# Mutating a nanobody against a DUF4258 domain-containing protein

The target is a DUF4258 domain-containing protein from Paenibacillaceae.

Target sequence: MNYRQDNWPYELDCIRKGITGEEGYLTDISRHYTDDRLEMRGFDRTDIACAILTGIIVEGYSPEANRVRSSRSSGLVAPSRCILGRSLKGEWFIVVVGLVSTRNFHVITCTQTSYRHQQMIAKLENNLGEQ

Starting nanobody, numbered sequentially rather than by an antibody scheme: EVQLVESGGGLVQAGGSLRLFCAASGFTISYFAVAWLRQAPGKRREWVAMILTNGSTYYADSVKDRFTISRDNAKNTVSLQMNSLKPEDTAIYFCAAVRSAGTSSSKNSGHWGQGTQVTVSS

Here is the predicted structure of the unmutated complex.
């Protein structure tokens, strides 16, 4: 889950560039499959954009790890990153992004936080001493 | 009381300009990332622009080079300058203020305004 962790700040910057349409970058969140999963989880594309632009990467998986855990239908399995961020209502959630290439990214899904993510949130909030 | 209030909306001819304001009271907007969103009747909510606490700005492709988001921390406001307006920009515009994950503050983690109507006539 810490696959290539030293690269995560750079990768997040690139994913953000794909959200804003910077030349040569693409982060695709408009696919039909992605829309169906968003509706099922109570998030929309604006929540995903918010989480990418204000969040942090907290997990990274290799193509091998993803291949073992995935029942993919076609093509190569890309490495992935989990972004912990907030919806526009301030709710924590996870955006899973596939790294198709160095400048092409695909939002695979979004999910509610797990117990591990909730522990990370508690640690972050406690370390700052805020209520 | 904690509030975000949008203002500056109205009716404008295509090609015209408007400036929207998002004013915070009861909290300090400089600790938040601020987004402008819009929603037209019968359409999905669409993000428009965002400004982070460090001043970095991001725009949706459909408004890039026409809209400018800016922050005035002394006045506790964020604004959206909208130029070269098109009928497709007609929508209710909302601002939202969200704590970044890196700040880790739980207090007042997200706030929404009520919206301001922008109508662009052809």
């Amino acid at each position: 889950m810490n696959y290539r962790q030293d690269n995560w700040p750079y990768e997040l910057d690139c994913i953000r560039k794909g959200i804003t349409g910077e030349e040569g970058y693409l982060t695709d969140i408009s696919r039909h499959y992605t829309d169906d999963r968003l509706e099922m989880r109570g998030f929309d594309r604006t929540d995903i954009a918010c989480a990418i632009l204000t969040g942090i990467i907290v997990e990274g998986y290799s193509p091998e790890a993803n291949r073992v855990r995935s029942s993919r239908s076609s093509g190569l399995v890309a490495p992935s990153r989990c972004i912990l961020g907030r919806s526009l209502k301030g709710e924590w959630f996870i955006v899973v992004v596939g790294l198709v290439s160095t400048r092409n990214f695909h939002v695979i899904t979004c999910t509610q936080t797990s117990y591990r993510h909730q522990q990370m949130i508690a640690k972050l909030e406690n370390n700052l001493g805020e209520q | 009381e904690v509030q975000l209030v949008e203002s500056g909306g109205g009716l404008v001819q295509a090609g015209g300009s408007l400036r929207l304001f998002c004013a915070a009271s009861g909290f300090t907007i400089s600790y938040f990332a601020v987004a402008w969103l819009r929603q037209a009747p019968g359409k999905r909510r669409e993000w428009v622009a965002m400004i982070l606490t460090n001043g970095s700005t991001y725009y949706a492709d459909s408004v890039k080079d026409r809209f400018t988001i800016s922050r005035d921390n002394a006045k506790n406001t964020v604004s959206l300058q909208m130029n070269s307006l098109k009928p497709e920009d007609t929508a209710i515009y909302f601002c939202a203020a969200v704590r970044s994950a890196g700040t880790s503050s739980s207090k007042n983690s997200g706030h929404w305004g009520q919206g301001t109507q922008v109508t662009v006539s052809s």

Every structure and binding outcome here is predicted by computation, not measured.

## Step 1: p.Val98Glu

Problem: Val98, in the binder's CDR3 loop, rests against Cys50, Arg86 and Leu88 of the target. What happens when it becomes glutamate?

Solution: The mutation is predicted to be deleterious, and the starting design remains the reference, the best design so far. The mutant cannot be placed reliably on the target. Burying a carboxylate beside cysteine and leucine probably costs more than the nearby arginine can repay.

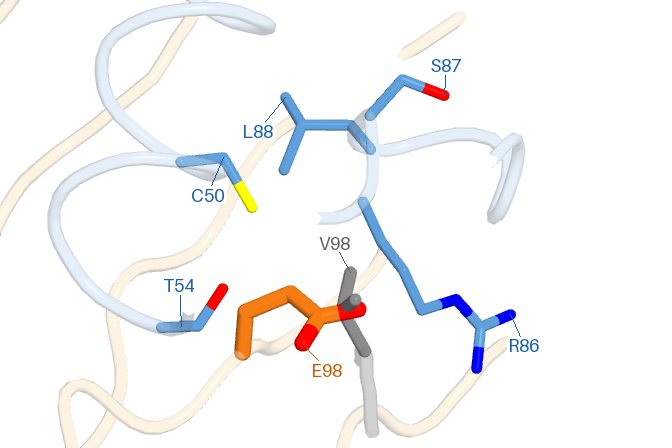
The p.Val98Glu site, with the old side chain gray, the new one orange, and target Cys50, Thr54, Arg86, Ser87 and Leu88 blue. Each close-up shows one of several predicted models, with close polar atoms joined by dashes; the text goes by what most predictions agree on, which may be fewer bonds.

## Step 2: p.Tyr58Val

Problem: Tyr58 in CDR2 lies against target Thr20 and Leu53. How does the smaller valine compare?

Solution: It is predicted to be neutral, so the reference stands. Valine only grazes those residues, and some contacts elsewhere disappear, including the salt bridge from binder Arg45 to target Asp47. Meanwhile, binder Trp47 reaches target Thr20, and binder Asp61 forms a backbone hydrogen bond with that threonine. Gains and losses may cancel.

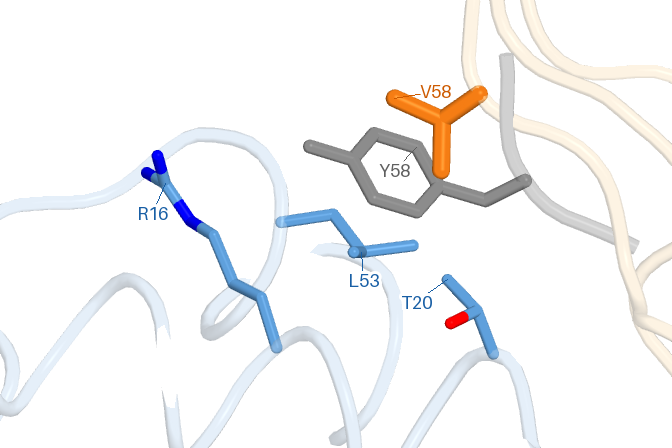
The p.Tyr58Val site with target Arg16, Thr20 and Leu53.

## Step 3: p.Ser100Asn

Problem: Ser100 in CDR3 makes only glancing contact with target Thr54. What does asparagine's longer polar side chain do here?

Solution: Predicted binding is about the same, and serine stays. Asn100 makes a backbone hydrogen bond to target Arg86, which apparently adds little.

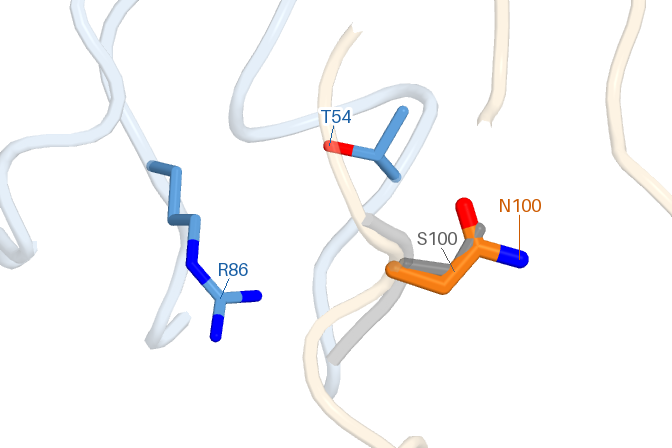
The p.Ser100Asn site with target Thr54 and Arg86.

## Step 4: p.Gly110Ala

Problem: Gly110, late in CDR3, just brushes target Lys89 and Gly90. What follows from adding alanine's methyl group?

Solution: The mutant is predicted to bind better and becomes the reference. Ala110 settles against target Lys89. Elsewhere, binder Tyr58 gains contact with target Arg16, while binder Arg45 and Ala101 lose their links to target Asp47 and Ile56, respectively. The methyl may fill a small gap and make the loop less flexible.

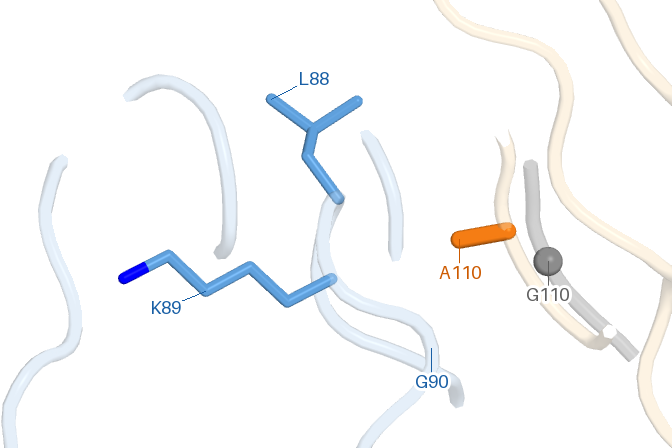
The p.Gly110Ala site with target Leu88, Lys89 and Gly90.

## Step 5: p.Ser100Gly

Problem: In this reference, binder Ser100 is marginally in touch with target Arg86. Does removing its side chain matter?

Solution: The mutation is predicted to be neutral and is not kept. Gly100 skims target Thr54, Arg86 and Trp92, and the result suggests that the serine hydroxyl contributes little.

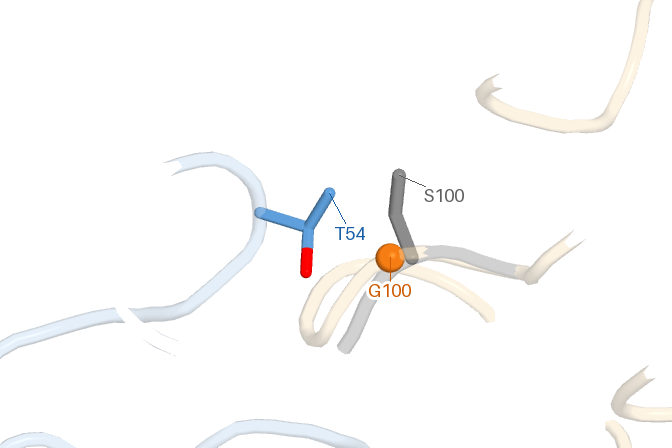
The p.Ser100Gly site with target Thr54.

## Step 6: p.Arg99Glu/p.Ser109Gln

Problem: In CDR3, Arg99 makes a backbone hydrogen bond to target Arg86, while Ser109 lies against target Arg86 and Gly90 and hydrogen-bonds to both. What if they become glutamate and glutamine, respectively?

Solution: The pair is strongly disfavored by the calculation and is dropped. No dependable arrangement of the complex emerges. Reversing a charge and enlarging a closely fitted serine could each disturb the loop, but this step cannot separate them.

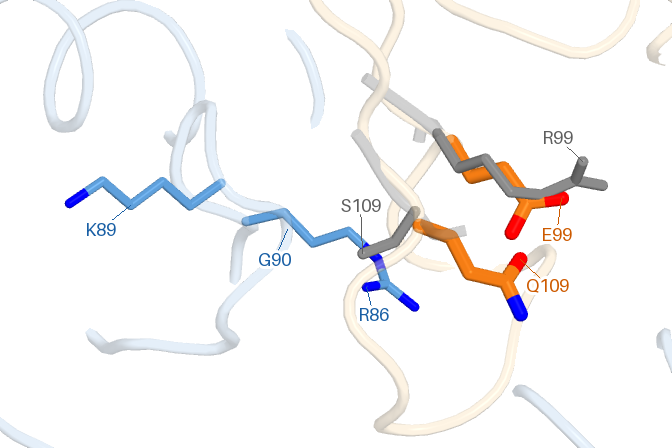
The p.Arg99Glu/p.Ser109Gln sites with target Arg86, Lys89 and Gly90.

## Step 7: p.Arg99Glu

Problem: Suppose binder Arg99, with its backbone bond to target Arg86, becomes glutamate while Ser109 stays. How does the charge reversal fare alone?

Solution: Predicted binding is weaker, and the reference holds. The binder's placement is again uncertain, so contacts offer no explanation, though arginine may help shape the loop. The milder penalty suggests that p.Ser109Gln adds harm in the double mutant.

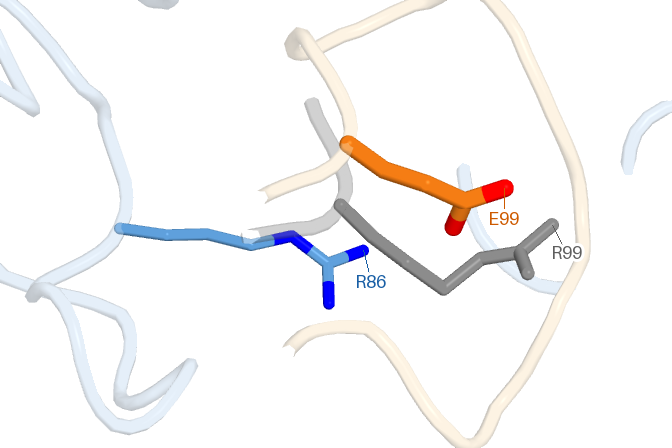
The p.Arg99Glu site with target Arg86.

## Step 8: p.Tyr59Met/p.Ser104Pro

Problem: Tyr59 in CDR2 scarcely reaches target Thr20, and Ser104 in CDR3 only grazes target Glu125. What do methionine at 59 and proline at 104 do together?

Solution: They are predicted to stabilize the complex, and both enter the reference. Met59 remains at the fringe of target Thr20, whereas Pro104 leans on target Leu128. That nonpolar contact and proline's rigidity offer a plausible reason, but neither mutation is tested alone, so the credit belongs to the pair.

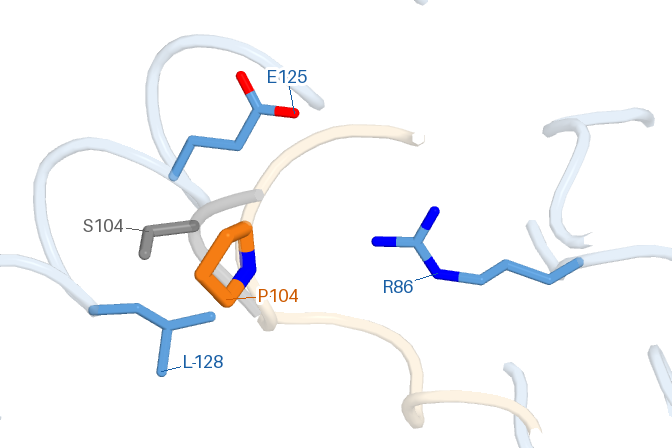
The p.Ser104Pro site with target Arg86, Glu125 and Leu128.

## Step 9: p.Met50Gly

Problem: Met50 in the binder's CDR2 sits against Cys50 and Leu53 on a target helix. What is the effect of glycine here?

Solution: The mutant is predicted to bind far worse, so methionine stays. The calculation finds no convincing way to seat the binder. Removing the side chain probably leaves a hollow over a hydrophobic patch, and glycine may also loosen the binder's backbone.

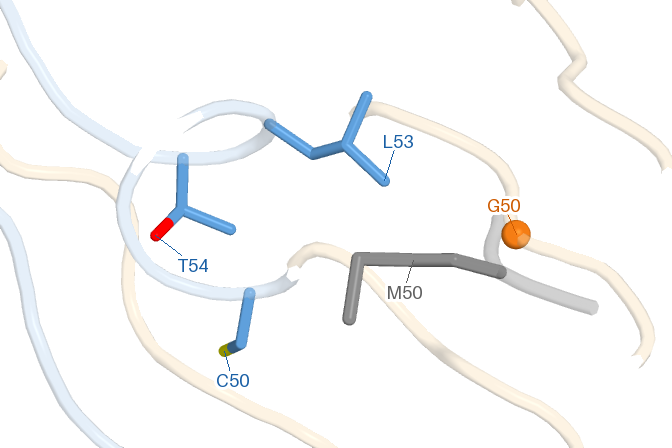
The p.Met50Gly site with target Cys50, Leu53 and Thr54.

## Step 10: p.Met59Arg

Problem: Binder Met59 has only a faint contact with target Thr20. How does a positively charged arginine fare in its place?

Solution: The calculation favors neither, and the reference keeps methionine. Arg59 is just as peripheral, which may explain the tolerance. Binder Ser109 loses its hydrogen bond to the backbone of target Gly90 at no evident cost.

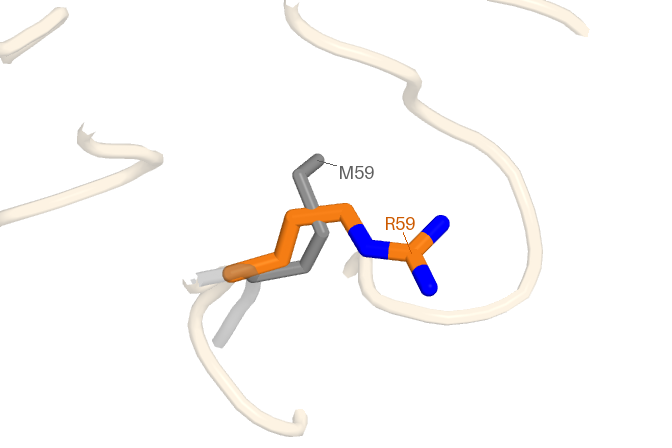
The p.Met59Arg site, with no target residue near enough to draw.

## Step 11: p.Ser109Tyr

Problem: Ser109 in CDR3 hydrogen-bonds to the backbone of target Gly90. Tyrosine also carries a hydroxyl, on an aromatic ring. What does the exchange do?

Solution: It is predicted to destabilize the complex greatly and is discarded. Tyr109 presses against target Arg86 and Gly90 but lacks the hydrogen bond. Taken with the glutamine in step 6, this suggests a site suited to a small side chain.

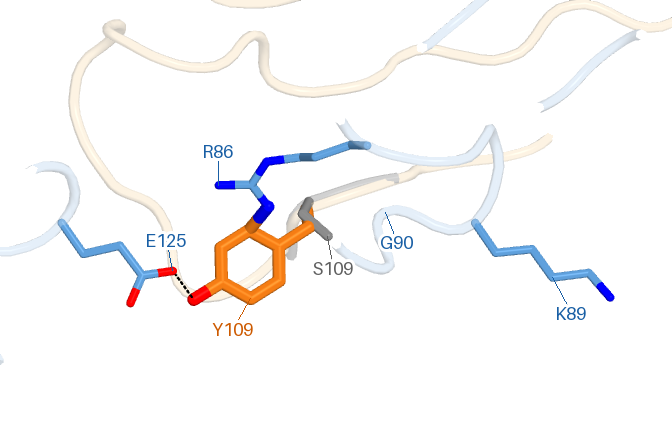
The p.Ser109Tyr site with target Arg86, Lys89, Gly90 and Glu125.

## Step 12: p.Ser106Trp

Problem: Ser106 in CDR3 has no lasting contact with the target in the reference. What happens with tryptophan, the largest side chain?

Solution: The mutation is disfavored by the calculation, and serine remains. Trp106 finds no consistent partner either, so the contacts do not explain the result. The bulky ring might alter the loop's preferred shape.

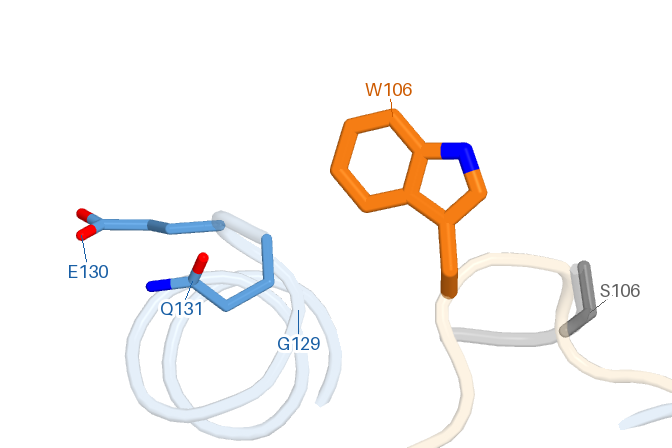
The p.Ser106Trp site, with the old binder laid onto the new pose, and target Gly129, Glu130 and Gln131.

## Step 13: p.Ala110Gly

Problem: Binder Ala110 rests on target Lys89. With Met59 and Pro104 now in the binder, what does a return to glycine do?

Solution: The reversion is predicted to bind worse, so alanine is retained. Gly110 again only brushes target Lys89 and Gly90. This agrees with step 4 and supports a role for the methyl group in both backgrounds.

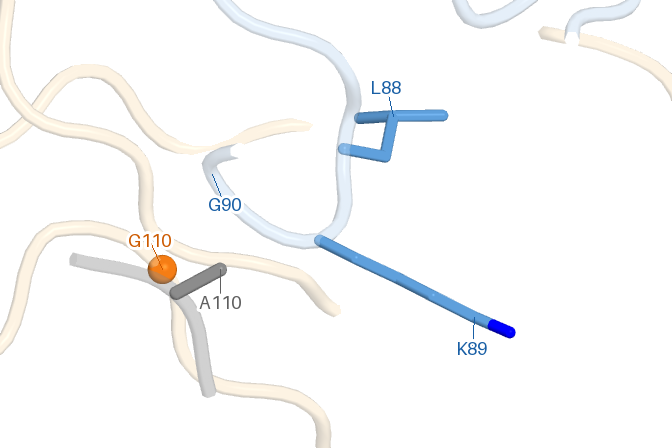
The p.Ala110Gly site with target Leu88, Lys89 and Gly90.

## Step 14: p.Ser100Glu

Problem: Binder Ser100 lightly touches target Thr54 and Arg86, and both asparagine and glycine are predicted to be neutral here. What about glutamate?

Solution: Predicted binding is far stronger, and this mutant becomes the reference. Glu100 fits against target Thr54, while binder Ser109 loses its hydrogen bond to target Gly90. These contacts hardly account for so large a gain. Glutamate's reach may help, as may its negative charge near target Arg86, although no salt bridge is modelled.

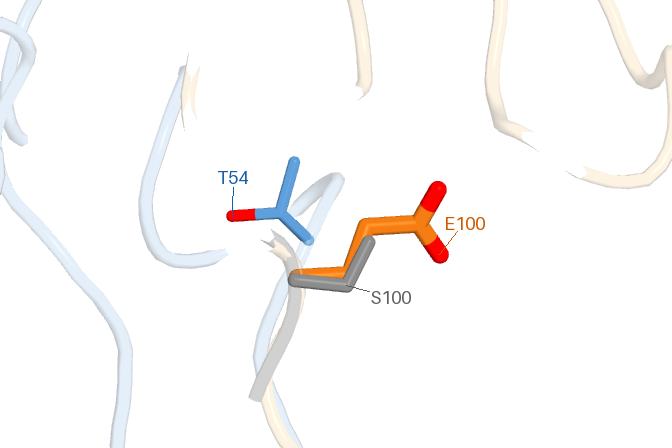
The p.Ser100Glu site with target Thr54.

## Step 15: p.Ser105Asn

Problem: Ser105 in CDR3 sits against target Glu125 and hydrogen-bonds to it. What changes with asparagine?

Solution: The mutation is predicted to be neutral and is not carried forward. Asn105 has no persistent target contact, while binder Ser109 trades its packing against target Gly90 for a hydrogen bond to that residue's backbone. Either the Glu125 contact is worth little or the rearrangement compensates.

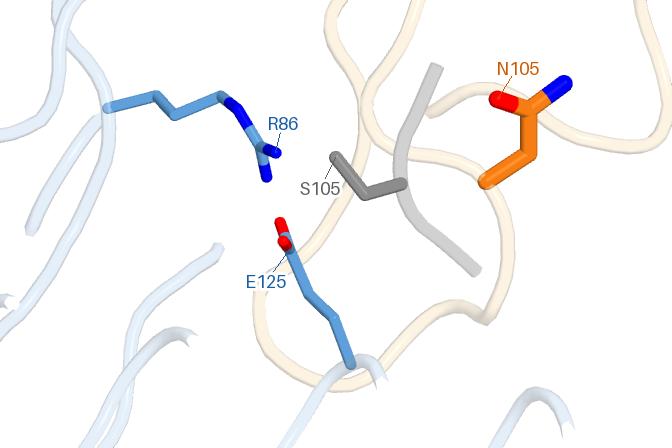
The p.Ser105Asn site with target Arg86 and Glu125.

## Step 16: p.Met59Ser/p.Ala101Ser

Problem: Binder Met59 grazes target Thr20. Ala101 in CDR3 shares a backbone-to-backbone hydrogen bond with target Thr54 and nestles among target Gly55, Ile56 and Trp92. What if both binder residues become serine?

Solution: The pair is predicted to be strongly deleterious, leaving the reference unchanged. Both serines keep the earlier contacts, and binder Ser109 shifts as in step 15, so the contacts give no clear cause. A hydroxyl at 101 may be costly in such nonpolar surroundings, but neither mutation is isolated.

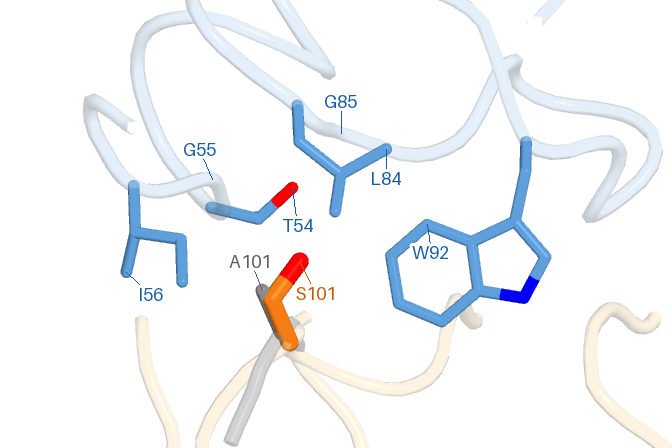
The p.Ala101Ser site with target Thr54, Gly55, Ile56, Leu84, Gly85 and Trp92.

## Step 17: p.Ser106Thr

Problem: Binder Ser106 still has no regular partner on the target. How does threonine, larger by a methyl group, compare?

Solution: Predicted binding is essentially unchanged, and the reference stands. Thr106 also stays unengaged, while binder Ser105 loses its hydrogen bond to target Glu125 and binder Ser109 its packing against target Gly90. Position 106 seems to accept a modest enlargement, though not tryptophan.

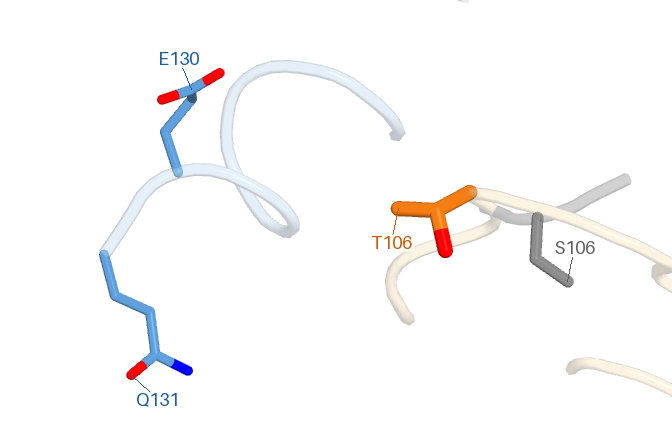
The p.Ser106Thr site with target Glu130 and Gln131.

## The design with p.Tyr59Met/p.Ser100Glu/p.Ser104Pro/p.Gly110Ala

The best design overall is the reference from step 14. It is predicted to bind far better than the starting nanobody, and its interface is modelled with confidence.

Final sequence: EVQLVESGGGLVQAGGSLRLFCAASGFTISYFAVAWLRQAPGKRREWVAMILTNGSTYMADSVKDRFTISRDNAKNTVSLQMNSLKPEDTAIYFCAAVREAGTPSSKNSAHWGQGTQVTVSS

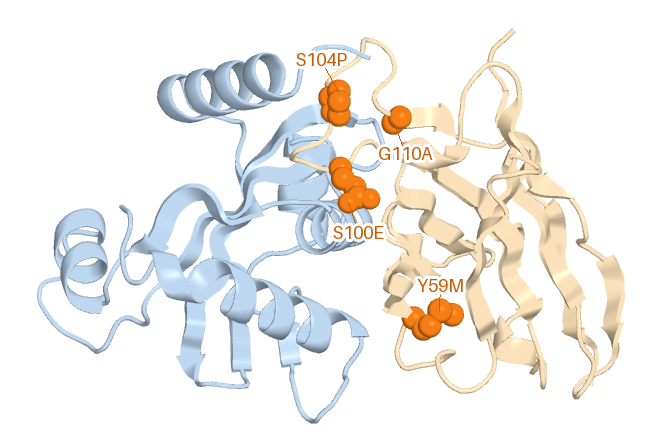
The final complex, with the target pale blue, the binder pale orange, and side chains that differ from the start as orange spheres.

## What does this target want from a binder?

The predictions favor a nonpolar center. Binder Leu37, Trp47, Met50 and Val98 cover a target surface that includes Thr46, Cys50, Leu53 and Leu88, and binder Ala101 fits beside target Ile56 and Trp92. In the binder's framework, Arg44 forms salt bridges with target Asp35 and Glu39, and Arg45 with target Asp44 and Asp47, although no step tests the framework.

In CDR3, the calculation prefers arginine at 99, glutamate at 100, a small serine at 109 and alanine over glycine at 110. Proline at 104, against target Leu128, is favored together with methionine at 59. The binder's margins look more forgiving, accepting Val58, Arg59, Asn105 or Thr106.

The predictions argue against glutamate at binder positions 98 or 99, glycine at 50, large aromatic rings at 106 or 109, and paired serines at 59 and 101. Placement matters as much as chemistry, since the glutamate that is disfavored at 98 and 99 is strongly favored at 100.